# Shaping a nanobody against ThiS

The target was the bacterial sulfur carrier protein ThiS.

Target sequence: MTIKVNGKDILIEKAVTVKELLEIQKVEMPDYVTVQINDEILDKGDFETLTVKEGDVVEFLYFMGGGAL

Starting nanobody, numbered sequentially along the chain: QVQLQESGGGLVQAGGSLRLSCATSTHSSSKYIMAWFRQAPGKEREFVAVLILANGLSDYANSVKNRFTISRDNAKNTVYLQMNSLKPEDTAVYYCAAKRRIRDAFRPESYSNWGQGTQVTVSS

Folding the sequences together gives this model.
Amino acid sequence: MTIKVNGKDILIEKAVTVKELLEIQKVEMPDYVTVQINDEILDKGDFETLTVKEGDVVEFLYFMGGGAL
Amino acid sequence: QVQLQESGGGLVQAGGSLRLSCATSTHSSSKYIMAWFRQAPGKEREFVAVLILANGLSDYANSVKNRFTISRDNAKNTVYLQMNSLKPEDTAVYYCAAKRRIRDAFRPESYSNWGQGTQVTVSS
Repeated sequence: MTIKVNGKDILIEKAVTVKELLEIQKVEMPDYVTVQINDEILDKGDFETLTVKEGDVVEFLYFMGGGAL
Repeated sequence: QVQLQESGGGLVQAGGSLRLSCATSTHSSSKYIMAWFRQAPGKEREFVAVLILANGLSDYANSVKNRFTISRDNAKNTVYLQMNSLKPEDTAVYYCAAKRRIRDAFRPESYSNWGQGTQVTVSS
């Protein structure tokens, strides 16, 4: 299946949870990441149970620092 | 559309503390990013603090880091701004705001849901 992660198309062989996707994508500091799927912020409690679907748009986001940005 | 109401503003001496509250109209607040902005006379509305309710992550303007803390109660219908070590330059109308996406969370223009504001005056 194909999903989009941070604007790039990613081919995955099997359905994976959001937690597994964070591992596959080698996301740094996963305790500090905010996950959006299809423009909705995902509750952190759903990372271990929600599986990505064909065509999902996933964004891994961090704050860009203090209010100077 | 979520409705927001600030409270807790007032007059305080420099070095003092004050806690602002932002009551929300919805039980399903986990989908919102909550922020505080402030506006002094003759200045543009500026970012103060933000809290992502879904994961508890927060960030602050450099001018208030280590003095202000954004938090929420266990019922999750109220967001707080604890303001310590207040300075005269903190004098402003403080606004609570909410949105559903993290993009541009520091920009007041990206928020469509605002409270009425609460005045904070810090005397020297």

Every structure and binding outcome here came from computation, and none was measured in an experiment.

## CDR3 and the target's tail

The first mutant had leucine in place of Arg100 and glycine in place of Phe106, both in CDR3. The modelled interaction got stronger. Position 100 only grazed the target's Ile41, before and after. Phe106 had rested against the target's Phe63 and Gly65, whereas glycine made a backbone hydrogen bond with Gly67 in the target's C-terminal tail. The binder's Phe47 and Asp59 also gained tail contacts, so removing the ring may have let the tail settle. This mutant became the template, the design on which further substitutions were made.

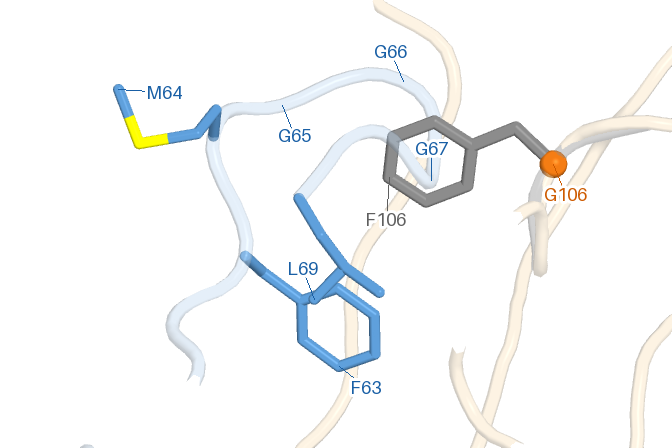
Glycine in place of Phe106 beside target residues Phe63 to Gly67 and Leu69, with the old side chain gray, the new orange and the target blue. Each close-up shows one of several predicted models, with close polar atoms joined by dashes; the text counts only contacts that most of the models share.

Next came lysine in place of Ala54, in CDR2, and leucine in place of Gly106. The modelled interface scarcely changed in quality, and the template stayed. The pose did shift. Lys54 traded alanine's backbone hydrogen bond with the target's Lys44 for a bond to the backbone of its Ile41. Leu106 found no lasting partner, and the binder's Phe47 left the tail, but new contacts elsewhere may have compensated.

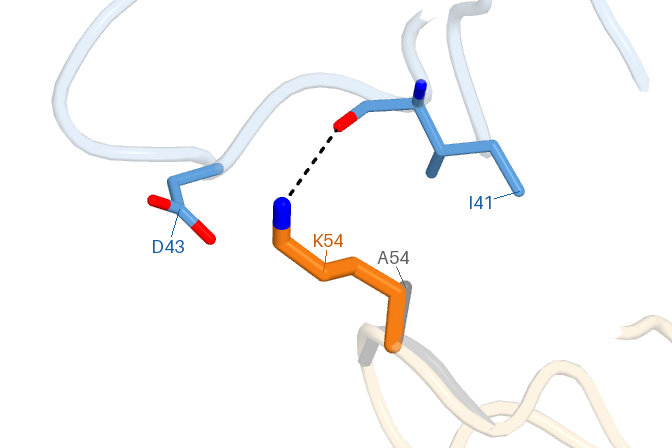
Lysine in place of Ala54 near the target's Ile41 and Asp43, with the old binder laid onto the new pose.

With tyrosine in place of both Asp59 and Leu100, the modelled interface deteriorated sharply, and no reliable binding arrangement emerged. Asp59, in CDR2, had hydrogen-bonded to the backbone of the target's Gly65, Gly66 and Gly67. A compact carboxylate suits the exposed amides of a glycine run, and a bulky ring probably could not replace it, though Tyr100 may also have interfered.

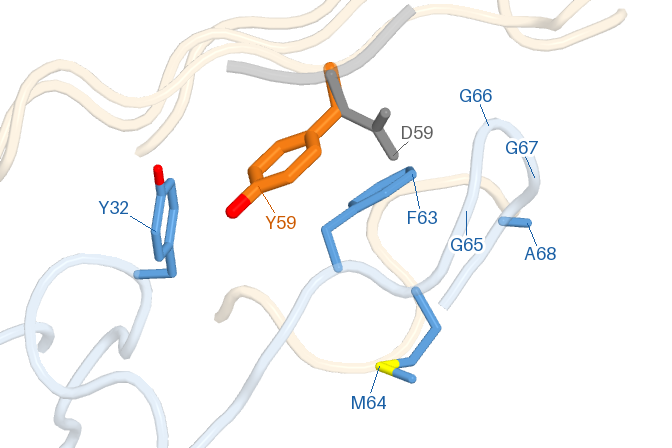
Tyrosine in place of Asp59, with the target's Tyr32 and Phe63 to Ala68.

## CDR3 and the target's strands

Lysine in place of Arg101, together with phenylalanine in place of Ile102, made the modelled interaction stronger. Lys101 preserved the salt bridge to the target's Asp39. Phe102 kept isoleucine's backbone hydrogen bond to the target's Gln36 and its contacts with Thr34, Leu61, Phe63 and Leu69, and it also reached Tyr62. The ring plausibly covered this largely hydrophobic patch more fully, although its effect was not separated from the lysine's. Both substitutions entered the template.

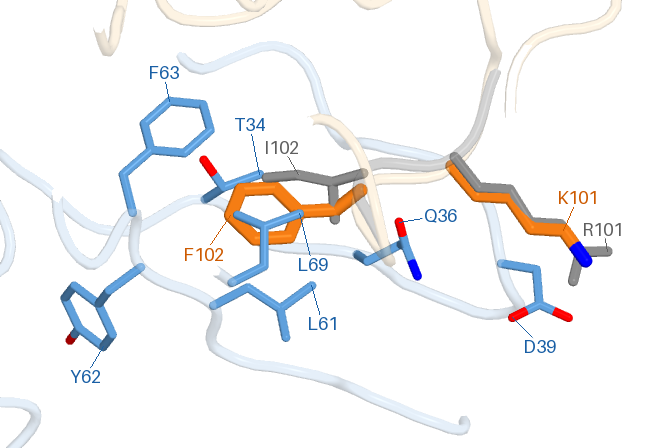
Phenylalanine in place of Ile102 and lysine in place of Arg101, with the target's Thr34, Gln36, Asp39 and Leu61 to Phe63.

The following mutant carried histidine in place of Lys101 and methionine in place of Asp104. The modelled interaction held about level, so neither was kept. His101 gave up the salt bridge but hydrogen-bonded to the backbone of the target's Asp39, suggesting that another polar contact could stand in for the charge pair. Met104, like aspartate, merely brushed the target's Leu69.

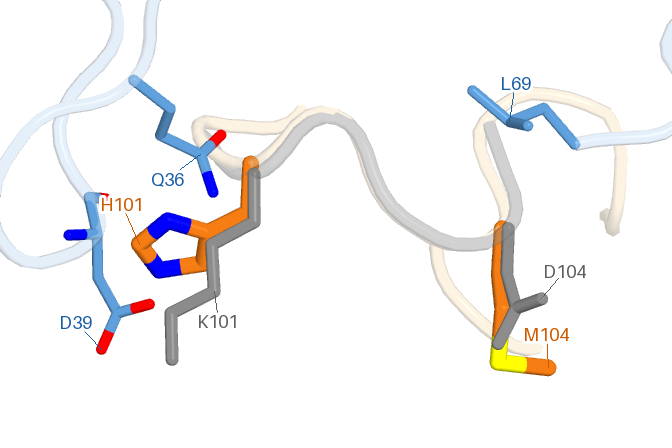
Histidine in place of Lys101 and methionine in place of Asp104, near the target's Gln36, Asp39 and Leu69.

## CDR2 and the neighbouring CDR3 loop

Asparagine in place of Ala54 was paired with tryptophan in place of Phe102. The modelled interaction got much weaker, leaving the binder without a dependable placement. Tryptophan may have been too large for the patch around the target's Leu61 and Phe63. Alternatively, asparagine may have disturbed the backbone hydrogen bond between position 54 and the target's Lys44.

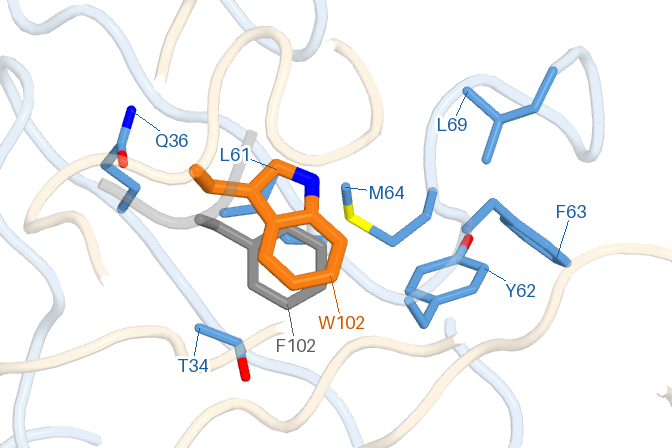
Tryptophan in place of Phe102, among the target's Thr34, Gln36, Leu61 to Met64 and Leu69.

Asparagine in place of Ala54 appeared again, now with glutamate in place of Asn55. The modelled interface deteriorated severely, and the pose became uncertain. Asn55 had hydrogen-bonded to the target's Thr34 and leaned on Lys44. Glutamate is longer and its side chain cannot donate a hydrogen bond, so it may have fitted poorly despite the nearby positive charge. Asn54 was a suspect in both setbacks, but was never tested alone.

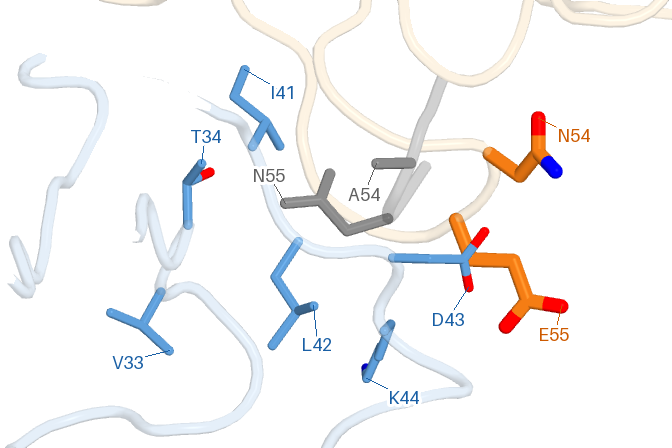
Glutamate in place of Asn55 and asparagine in place of Ala54, laid onto the earlier pose near the target's Thr34 and Ile41 to Lys44.

When lysine in place of Ala54 accompanied phenylalanine in place of Ala105, the modelled interaction got weaker. Lys54 lay along the target's Ile41, Leu42 and Asp43 but lacked the backbone bond to Lys44. Phe105 reached the target's Phe63, while the binder's Phe47 lost the tail and Asp59 lost its bond to the target's Gly65. Lys54 had been tolerated in an earlier pairing, so it could not simply be blamed. The template stood.

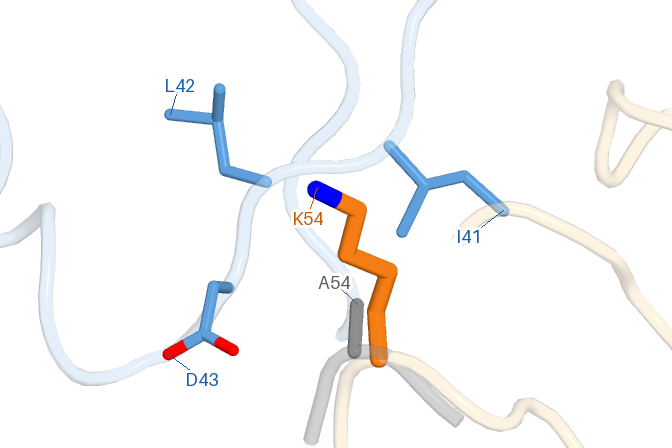
Lysine in place of Ala54, alongside the target's Ile41, Leu42 and Asp43.

## CDR3 around the target's Phe63

Threonine in place of Phe102 and isoleucine in place of Asp104 brought a steep deterioration of the modelled interface. No convincing complex was predicted. Asp104 had been peripheral, so the likelier cause was position 102, where a small polar side chain would leave much of the target's Leu61 and Phe63 uncovered.

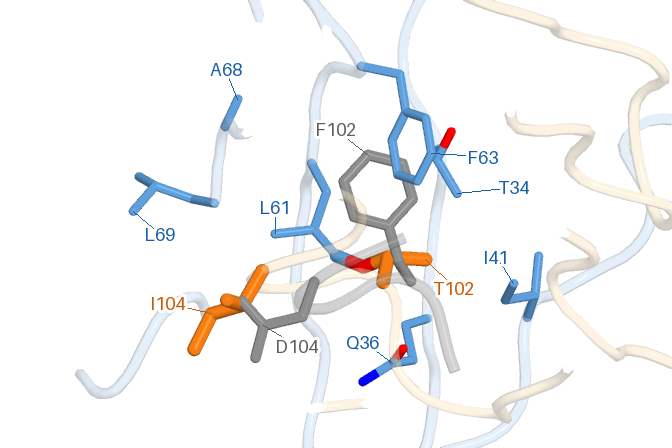
Threonine in place of Phe102 and isoleucine in place of Asp104, near the target's Thr34, Leu61, Phe63 and Leu69.

Another mutant put tryptophan in place of Ala105 and leucine in place of Gly106. The modelled interaction was essentially unchanged, and the template remained. Trp105 lay against the target's Phe63, while Leu106 again had no stable partner. The binder's Phe47 and Asp59 lost the same tail contacts as in the Phe105 mutant, so those losses alone did not explain the different outcomes.

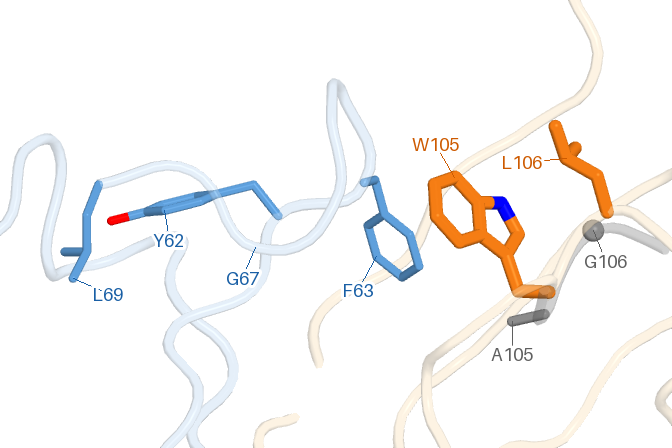
Tryptophan in place of Ala105 and leucine in place of Gly106, with the target's Tyr62, Phe63, Gly67 and Leu69.

With glycine in place of Asp104 and tyrosine in place of Gly106, the modelled interface improved. Gly104 made no persistent contact. Gly106 had by now only skimmed the tail, but tyrosine nestled against the target's Phe63, Gly67 and Leu69 and hydrogen-bonded to the backbone of Met64. The binder's framework residues Tyr60 and Asn62 gained backbone bonds to the tail, though a few other tail contacts lapsed. Tyrosine offers a hydroxyl that the original phenylalanine lacked, and Gly104 may have helped the loop position it. This became the template.

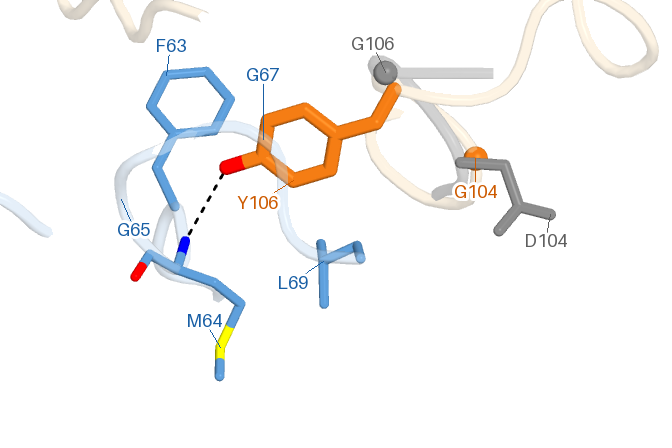
Tyrosine in place of Gly106 and glycine in place of Asp104, beside the target's Phe63 to Gly65, Gly67 and Leu69.

Isoleucine in place of Phe102 and glycine in place of Tyr106 restored two earlier residues. The modelled interaction got weaker, and the template was retained. Ile102 touched the target's Leu69 but no longer Tyr62. Gly106 made a backbone bond with the target's Gly67 but surrendered Phe63 and Met64, and the newly gained framework bonds disappeared. This supported the value of the two rings as a pair, without dividing the credit.

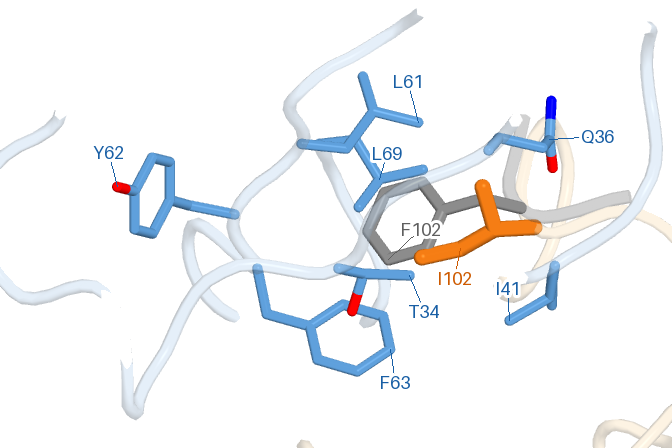
Isoleucine in place of Phe102, with the target's Thr34, Gln36, Ile41, Leu61 to Phe63 and Leu69.

## Polar contacts across the interface

Then came glutamine in place of Asp59 and valine in place of Lys101. The modelled interface deteriorated badly, with no trustworthy pose. Glutamine lacks the charge and short reach with which Asp59 had held the target's Gly65 and Gly66. Valine can offer the target's Asp39 neither a salt bridge nor a side-chain hydrogen bond. Either loss might have been responsible.

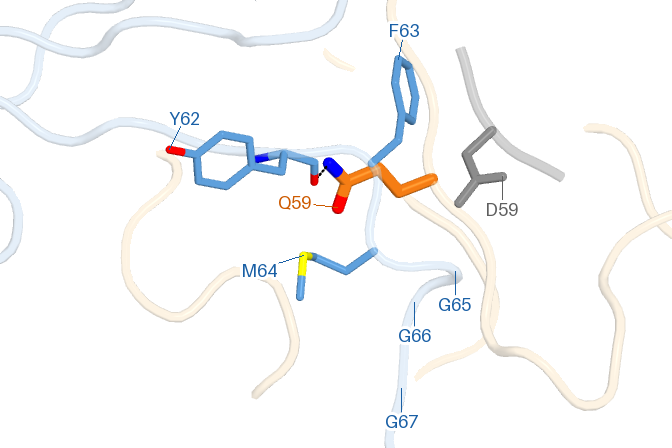
Glutamine in place of Asp59, beside the target's Tyr62 to Gly67.

Serine in place of Asn55, combined with histidine in place of Tyr106, left the modelled interaction far weaker. Ser55 still touched the target's Lys44 but lost the hydrogen bond to Thr34. His106 stayed against the target's Phe63 and Gly67, yet bonded to the backbone of Ala68 instead of Met64. The binder's Phe47 and Asp59 also shed tail contacts. Both new side chains were shorter, and perhaps could not reach the original partners.

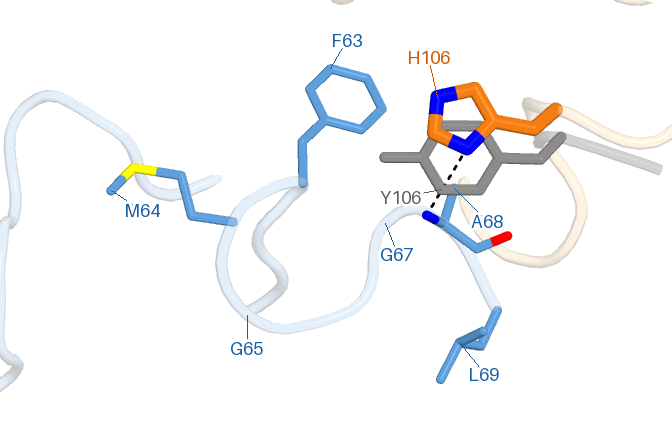
Histidine in place of Tyr106, with the target's Phe63 to Gly65 and Gly67 to Leu69.

## Around the target's Ile41 and Phe63

Valine in place of Ile33, in CDR1, came with lysine in place of Leu100. The modelled interface was neither clearly better nor worse, and the template stayed. The smaller Val33 drew back from the target's Ile41, and the binder's Leu57 lost touch with the target's Phe63. Lys100 approached that same Ile41 as loosely as leucine had, suggesting a forgiving edge of the interface.

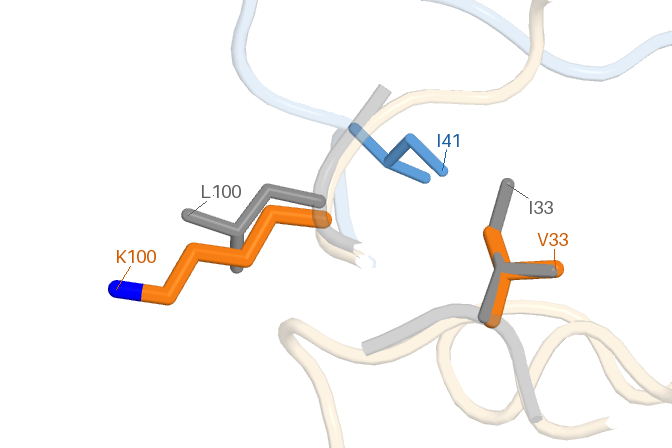
Valine in place of Ile33 and lysine in place of Leu100, near the target's Ile41.

Phenylalanine in place of Leu57 and tyrosine in place of Phe102 weakened the modelled interaction greatly. The binder could no longer be placed with confidence. Leu57 had fitted against the target's Tyr32 and Phe63, where a rigid ring might have been crowded. Tyr102 would have brought a hydroxyl into a largely hydrophobic patch, possibly without a partner.

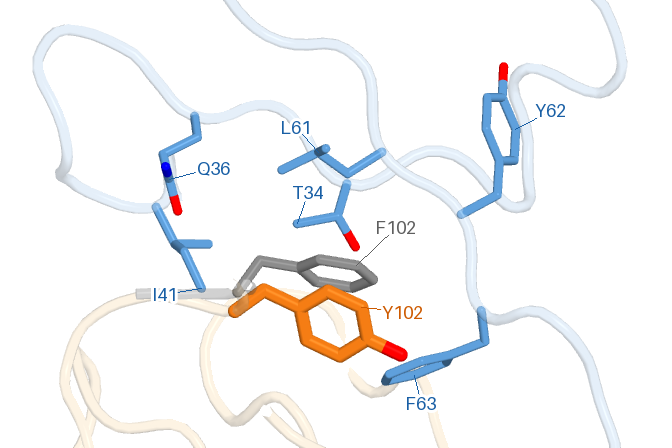
Tyrosine in place of Phe102, laid onto the earlier pose among the target's Thr34, Gln36, Ile41 and Leu61 to Phe63.

## What ThiS asks of a binder

The best design overall carried Leu100, Lys101, Phe102, Gly104 and Tyr106, with every change from the start lying in CDR3. Its modelled interaction was far stronger than the starting design's, and its interface was confidently predicted.

Final sequence: QVQLQESGGGLVQAGGSLRLSCATSTHSSSKYIMAWFRQAPGKEREFVAVLILANGLSDYANSVKNRFTISRDNAKNTVYLQMNSLKPEDTAVYYCAAKLKFRGAYRPESYSNWGQGTQVTVSS

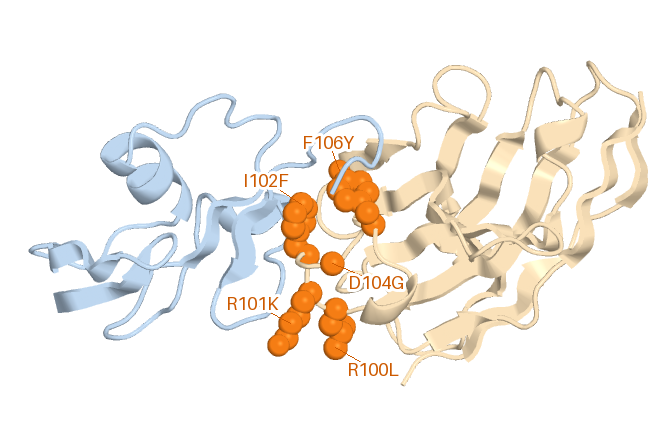
The whole final complex, with the target pale blue, the binder pale orange and the side chains that differ from the start as orange spheres.

The predictions favored a hydrophobic centre around the target's Phe63, formed by the binder's Val50, Ile52, Leu57, Phe102 and Tyr106. Position 102 did best in designs with phenylalanine and also accepted isoleucine, each with a backbone bond to the target's Gln36.

They also favored holding the target's glycine-rich tail by its backbone, through the binder's Asp59, the backbones of framework Tyr60 and Asn62, and a tyrosine at 106 reaching the target's Met64. Around the rim, they favored a small Ala54, Asn55 bonded to the target's Thr34, and a basic or hydrogen-bonding residue at 101 facing its Asp39. The binder's Arg103 added a salt bridge to the target's Glu59. Positions 33, 100 and 104 appeared more tolerant.

The predictions argued against replacing the binder's Asp59 or Asn55, and against asparagine at 54, phenylalanine at 57, histidine at 106, valine at 101, and threonine, tyrosine or tryptophan at 102. Because substitutions always came in pairs, each of these warnings belongs to a combination and remains provisional for the single residue.